Biochemist: The target is nuclear transport factor 2 from Dictyostelium discoideum: MQSVDPQVVGVGKQFVEHYYGIFDSNRAGLTQIYQQQTTLTWEGKFLSGADAIVKHIVELPFQQTNRKINSIDCQQTYQPGIMITVTGTLIIDGEAKNQLKFVQVFNLASNNGSFLLINDFFRLVLD

The starting nanobody, numbered sequentially along its chain, is: QVQLQESGGGLVQPGSSLRLSCAASGFTFDKYVMAWVRQAPGKGPEWVSSIFPDGDNTWYATSVKGRFSISRDNPSKTLYLQMNSLRPEDSAVYYCARRKMLFGPHPKEYRGQGTQVTVSS

In silico complex, binder last:
Amino acid sequence: MQSVDPQVVGVGKQFVEHYYGIFDSNRAGLTQIYQQQTTLTWEGKFLSGADAIVKHIVELPFQQTNRKINSIDCQQTYQPGIMITVTGTLIIDGEAKNQLKFVQVFNLASNNGSFLLINDFFRLVLD
Amino acid sequence: QVQLQESGGGLVQPGSSLRLSCAASGFTFDKYVMAWVRQAPGKGPEWVSSIFPDGDNTWYATSVKGRFSISRDNPSKTLYLQMNSLRPEDSAVYYCARRKMLFGPHPKEYRGQGTQVTVSS
């Protein structure tokens, strides 16, 4: 019988709710999540380290985001940790014409009962 | 002032059960992730289990999953660990710990004095 461990799914979904809760309310608060070892690829642009990543996100040319999450898929990794794939619709500055499909992938490393964000991939889905 | 007081340890035979309690005070208990950490003599700390503020999301170390159950009662500011099918390798001092989140850097982990659990034949 093959299934994903419910603990993995539970932790992964809690991370997604936490991450987007901060992003969509006050992006500067993401300093709580990004680490010095974290890498982000944002629409093809590679960034390394918490300072560079948070600066990039804070400086994005919009003030407000809201989103509808369409799917959250989680798997345990050999690291060990959790890989999370999120799809959804992002609404920028409350404007209906600014509804953009996105995919984001998070890789969390397990560390003594905590989970640290190590890798992050964000991409708008245009087709 | 953050205070955590563990109780419920003891000396038991293999296969026995114990229930640990942790009384918390000095902070808004229902805003924090709570955890159990154990330490055997001569070994480093080993995380055992964590529980989110809502009480429904739990996480366990592989070594205890299926045998231990973490729970919390937010109105009474009390954390619990039900330990079933105890083994000699579970012998340790068990600490209640406060964490802000499971994710990202932790500013500081507060823990109590601990309660001794000894499993021997």

Structural biologist: Every structure and outcome here is a computed prediction; nothing has been measured.

Biochemist: What's the verdict on G104T in the binder's CDR3?

Structural biologist: Neutral: predicted binding is unchanged, so the starting design remains the baseline. Glycine makes a backbone hydrogen bond with target F115. Threonine gives that up and rests against target Q32, perhaps an even trade.

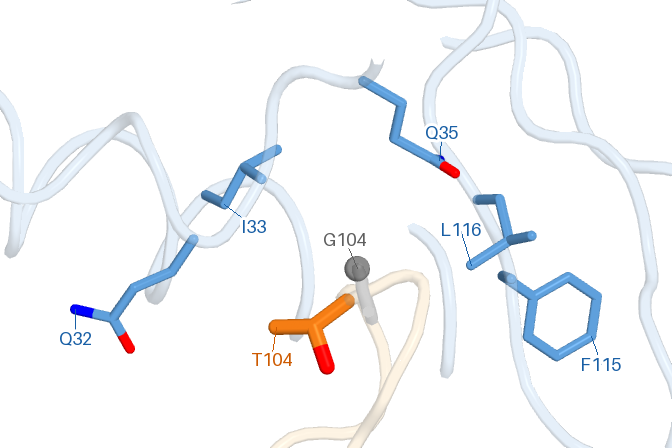
G104T near target Q32 and F115, with the old side chain gray, the new one orange and target residues blue. The close-ups each come from a single predicted structure, whose polar contacts are dashed; the discussion ignores those that don't recur across predictions.

Biochemist: Is binding preserved, improved or reduced following T58A/L102I?

Structural biologist: Greatly improved in the prediction, and this candidate becomes the baseline. In CDR2, residue 58 only grazes target Q7 either way. In CDR3, isoleucine keeps leucine's backbone bond with target F115 and adds packing against target S114, as does binder P107. Side chains branched at the beta carbon favor an extended backbone, which may suit pairing with this target strand, though this candidate can't separate the substitutions.

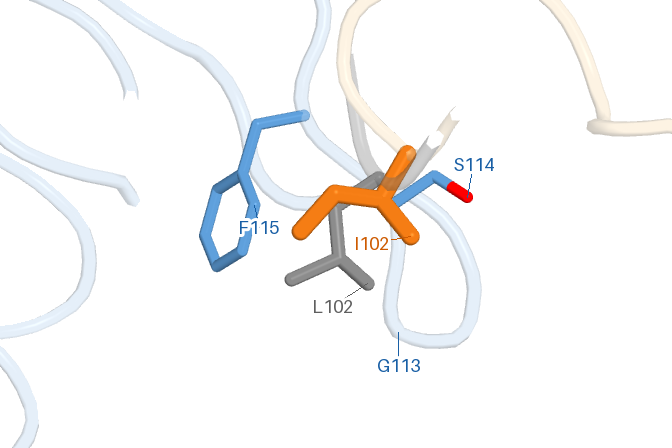
L102I beside target G113, S114 and F115.

Biochemist: Give me a call on I102Q: keep, cut or indifferent?

Structural biologist: Cut; modelled binding worsens. Glutamine holds the backbone bond with target F115 but loses the packing against S114, and binder F103 leaves target V11. New contacts form nearby, yet a flexible, polar side chain may brace the loop less well.

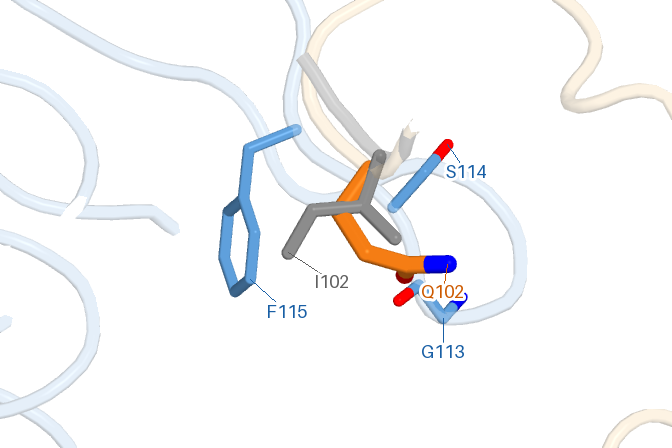
I102Q with target G113, S114 and F115.

Biochemist: Briefly, what does I102V/G104Y do to binding?

Structural biologist: No predicted effect, so the baseline stands. Valine retains the backbone bond with target F115 but no longer packs against S114. Tyrosine trades glycine's bond with F115 for contact with the target's helical H18, Q32 and I33, including a hydrogen bond to H18.

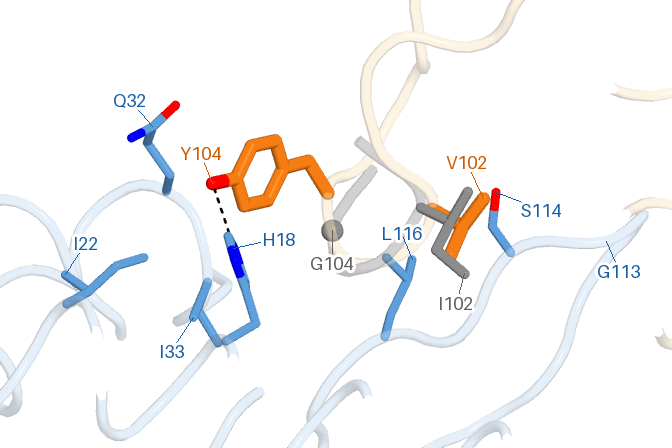
I102V/G104Y among target H18, Q32, I33 and S114.

Biochemist: Rank G104F/P107H against the baseline: which should bind more strongly?

Structural biologist: The baseline should. Phenylalanine meets target Q32 and makes a backbone hydrogen bond to S114, but glycine's bond with target F115 goes. Histidine loses proline's contact with target S114, and binder W59 loses contacts with target V11 and G113. Either substitution could be responsible.

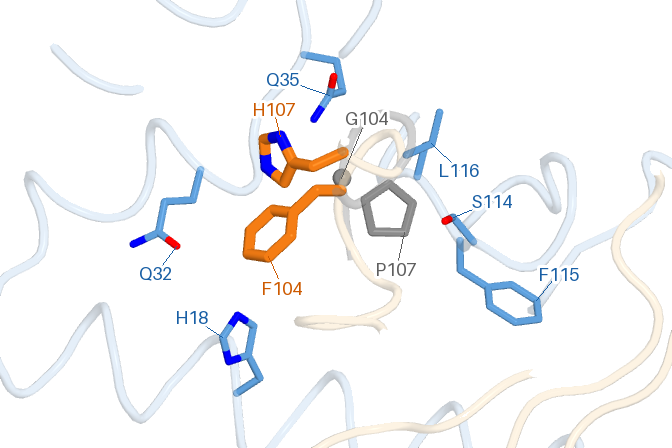
G104F/P107H near target Q32, S114 and F115.

Biochemist: And G104Y alone: tighter, looser or the same?

Structural biologist: Looser, by prediction, so glycine stays. Tyrosine lies against target H18, Q32 and I33 and hydrogen-bonds to the first two, but that apparently doesn't repay losing the F115 backbone bond and the contacts of binder F52 and F103 with target V11. Since it is neutral alongside I102V, valine may help accommodate it.

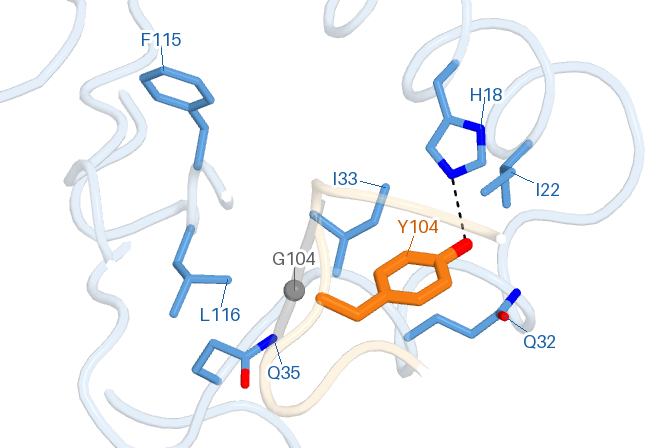
G104Y beside target H18, Q32, I33 and F115.

Biochemist: What's the verdict on A58T/M101F/I102L?

Structural biologist: Strongly unfavorable, with much weaker predicted binding. Threonine gains hydrogen bonds to target Q7, and phenylalanine takes over methionine's contact with target H18. However, binder residues 102 and 107 lose their packing against target S114, and binder W59 loses its packing against target V11 and G113. The added bonds don't appear to compensate.

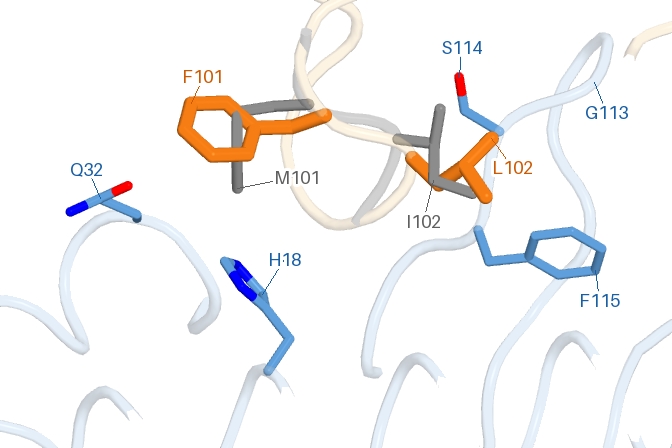
M101F and I102L with target H18, S114 and F115.

Biochemist: Does F103L/H106Q preserve, improve or reduce binding?

Structural biologist: It reduces computed binding, and the pose shifts. The binder's F103 ring nestles between target helix residues V11, Q14, F15 and H18 and strand residue F115. Leucine instead lies by target N111, S114 and L116, taking over the F115 backbone bond from binder I102. Residue 106 has no lasting contact either way, so the missing ring is the likelier cause.

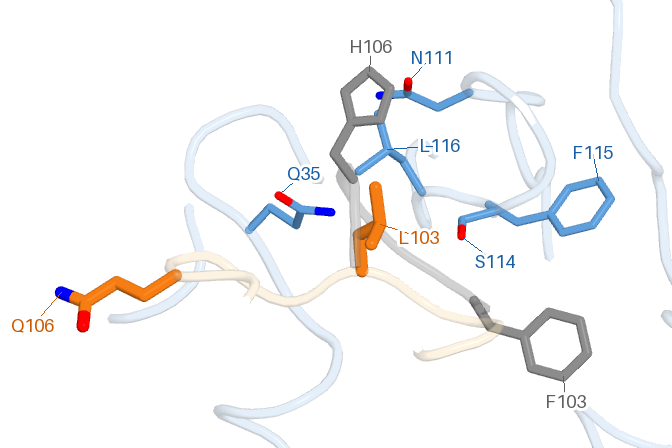
F103L/H106Q near target N111, S114, F115 and L116, with the old binder overlaid on the new pose.

Biochemist: Your call on H106L: keep, cut or indifferent?

Structural biologist: Indifferent; expected binding is flat, and the baseline holds. Leucine reaches target N112, where histidine has no stable partner, but binder F103 and P107 slip from target V11 and S114 respectively. The changes may cancel.

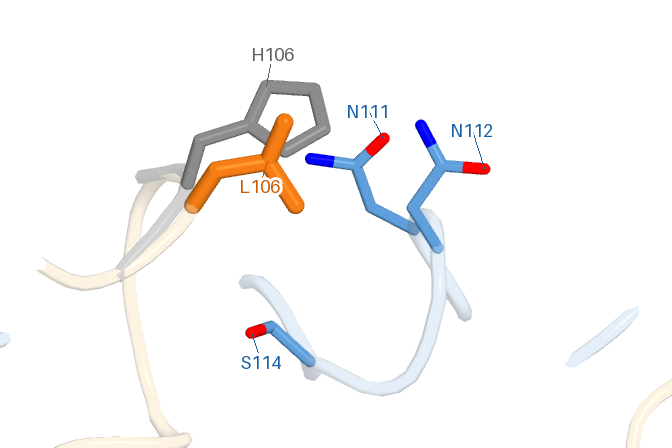
H106L beside target N111, N112 and S114.

Biochemist: Briefly, I102L and binding?

Structural biologist: It impairs predicted binding. The backbone bond with target F115 survives, but neither leucine nor binder P107 packs against target S114. This isolates isoleucine as a contributor to the earlier T58A/L102I gain. The two side chains match in size, so the position of the branch probably matters.

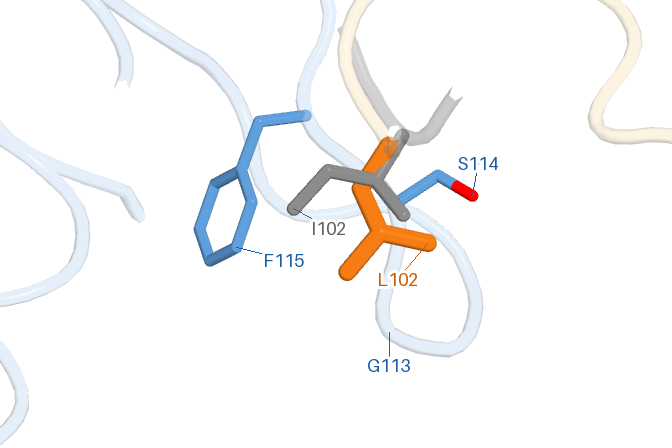
I102L alongside target G113, S114 and F115.

Biochemist: How does F103V/P105S rank against the baseline?

Structural biologist: The baseline is predicted to bind more strongly. The pose shifts again: valine abandons the ring's site against the helix for target L116, and bonds with target F115 in place of binder I102 and G104. Serine swaps proline's contacts with target Q35 and L116 for a hydrogen bond to the target's Y34 backbone. That fits F103 being an anchor, though serine may share the blame.

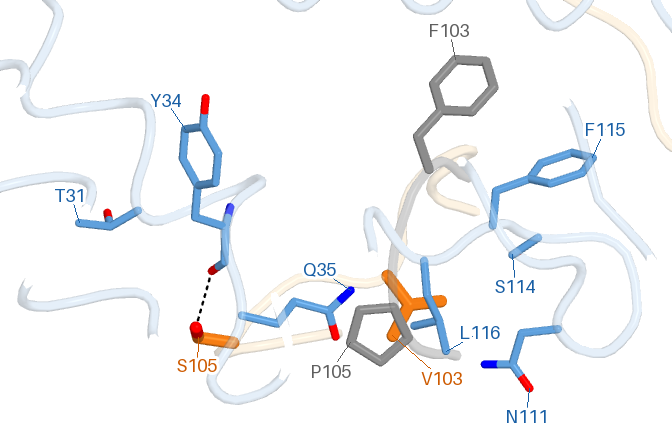
F103V/P105S near target Y34, Q35, F115 and L116, with the old binder overlaid on the new pose.

Biochemist: Tighter, looser or the same with F52L/R99N/P107S?

Structural biologist: Far looser, as modelled. In the baseline, binder F52 leans on target V11 and Q14, R99 hydrogen-bonds to the target's N112 backbone, and P107 touches target S114. This candidate can't be placed reliably, so its contacts can't tell us which loss matters.

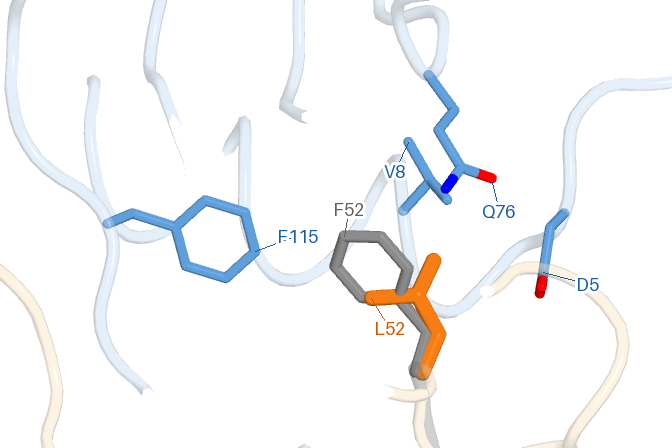
F52L with target D5, V8, Q76 and F115, the old binder superimposed on the new pose.

Biochemist: What's the verdict on N57T?

Structural biologist: Mildly favorable: predicted binding improves slightly, making this the baseline. In CDR2, asparagine contacts target G10. Threonine also reaches V11 and Q14 on that helix and hydrogen-bonds to Q14, although binder F52 relinquishes V11. Its methyl and hydroxyl plausibly suit this partly greasy, partly polar surface.

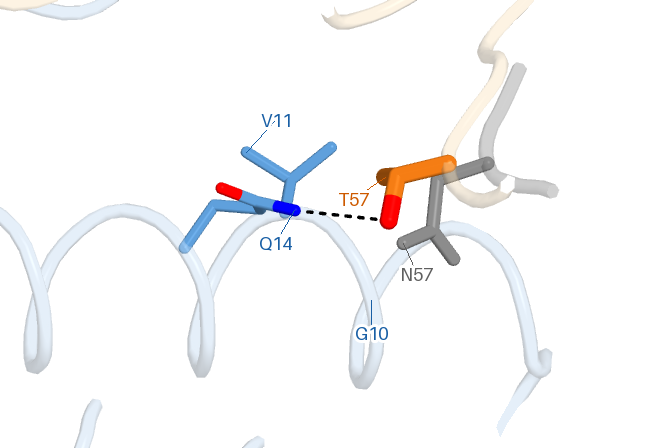
N57T against target G10, V11 and Q14.

Biochemist: Is binding preserved, improved or reduced with M101N/H106P/P107S?

Structural biologist: Improved, by prediction, and all three enter the baseline. Methionine sits against target H18 and Q32, whereas asparagine just brushes Q32 and S114. Residue 106 still has no steady partner, and serine loses proline's faint touch on target S114. The contacts don't explain the gain; altered CDR3 flexibility is one possibility.

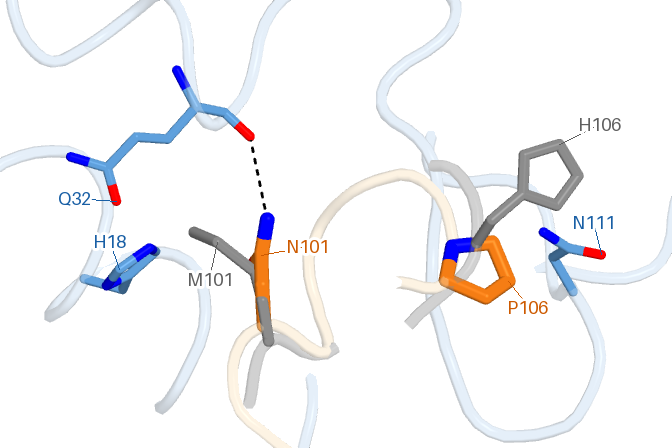
M101N and H106P near target H18, Q32 and N111.

Biochemist: Keep, cut or indifferent on A58D/R99N?

Structural biologist: Indifferent; computed binding is level, so neither is carried forward. Aspartate, like alanine, only skims target Q7. Asparagine drops arginine's bond to the target's N112 backbone, and binder G104 loses its bond with target F115. New packing, including binder I102 against F115, may offset that.

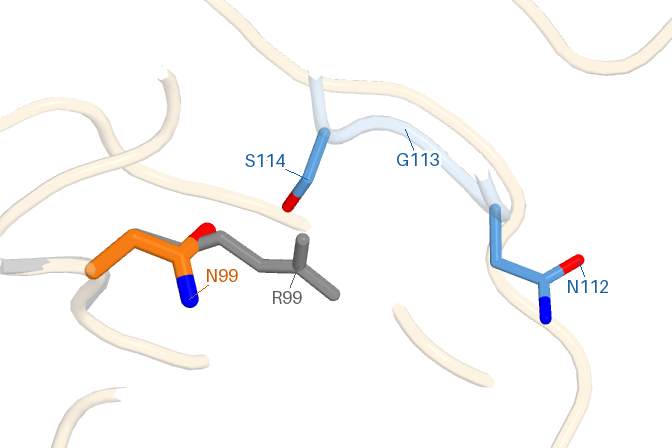
R99N beside target N112, G113 and S114.

Biochemist: Briefly, K108Y and binding?

Structural biologist: No effect is predicted, and lysine stays. It has no persistent contact from this CDR3 position, and tyrosine scarcely reaches target N112. Binder R99 switches its hydrogen bond from target N112 to G113, amid other exchanges that seem to balance.

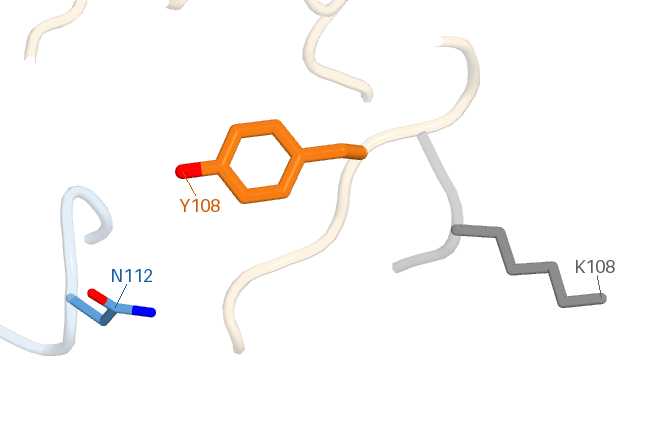
K108Y near target N112, with the old binder overlaid on the new pose.

Biochemist: Which should bind more strongly, I102Y/P105K or the baseline?

Structural biologist: The prediction favors the baseline. Tyrosine keeps the backbone bond with target F115 and packs against S114, which isoleucine no longer does in this baseline. Lysine exchanges proline's contact with target Q35 for a backbone bond with Q32, and binder R99 loses target N112. Touching S114 is evidently not enough; losing beta branching or proline's rigidity may cost more.

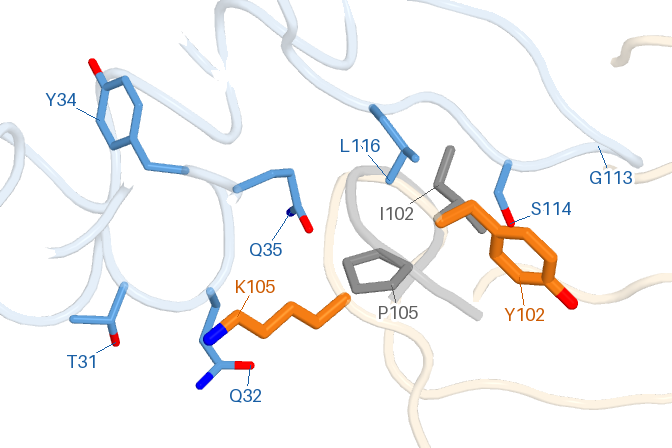
I102Y/P105K among target Q32, Q35 and S114.

Biochemist: A verdict on T57N/R99D/P106G: tighter, looser or the same?

Structural biologist: The same, as predicted, so the baseline stays. Asparagine reduces threonine's helix packing to light contact with target G10 and Q14, aspartate loses arginine's bond to target N112, and residue 106 remains unengaged. Binder K108 now hydrogen-bonds to target N112 and S114, and binder F52 regains target V11, possibly compensating.

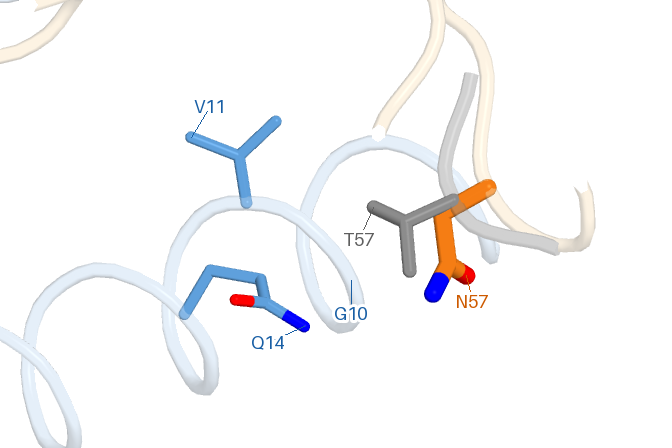
T57N beside target G10, V11 and Q14.

Biochemist: Which design is best overall?

Structural biologist: The one carrying N57T/T58A/M101N/L102I/H106P/P107S, with a confidently modelled interface and far better predicted binding than the start: QVQLQESGGGLVQPGSSLRLSCAASGFTFDKYVMAWVRQAPGKGPEWVSSIFPDGDTAWYATSVKGRFSISRDNPSKTLYLQMNSLRPEDSAVYYCARRKNIFGPPSKEYRGQGTQVTVSS

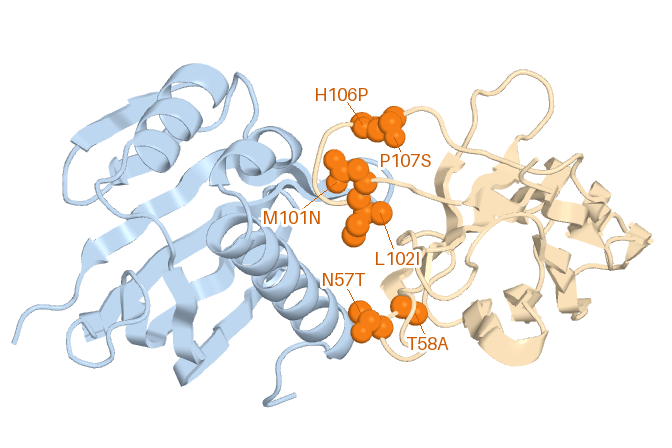
The whole final complex, with the target pale blue, the binder pale orange and side chains that differ from the start as orange spheres.

Biochemist: So what does this target want from a binder?

Structural biologist: The predictions favor a CDR3 that pairs its backbone with target F115 through binder positions 102 and 104. They prefer beta-branched isoleucine at 102 to leucine or glutamine, and nothing tried at 104 beats glycine. Between them, they favor F103's aromatic ring, bridging the target's helix and strand, with P105 retained against target Q35.

In CDR2, threonine at 57 has a slight edge against the helix, beside F52 and D54 at target Q14 and the large W59 ring spanning target Q7, V11, G113 and F115. Framework W47 covers target N112 and G113, and K65 forms a salt bridge with target D5, though neither is varied. Binder N101, P106 and S107 are favored as a set, while R99 appears replaceable in some combinations. The predictions argue against shrinking F103, or adding an aromatic ring at 104 for extra contacts at the expense of backbone pairing.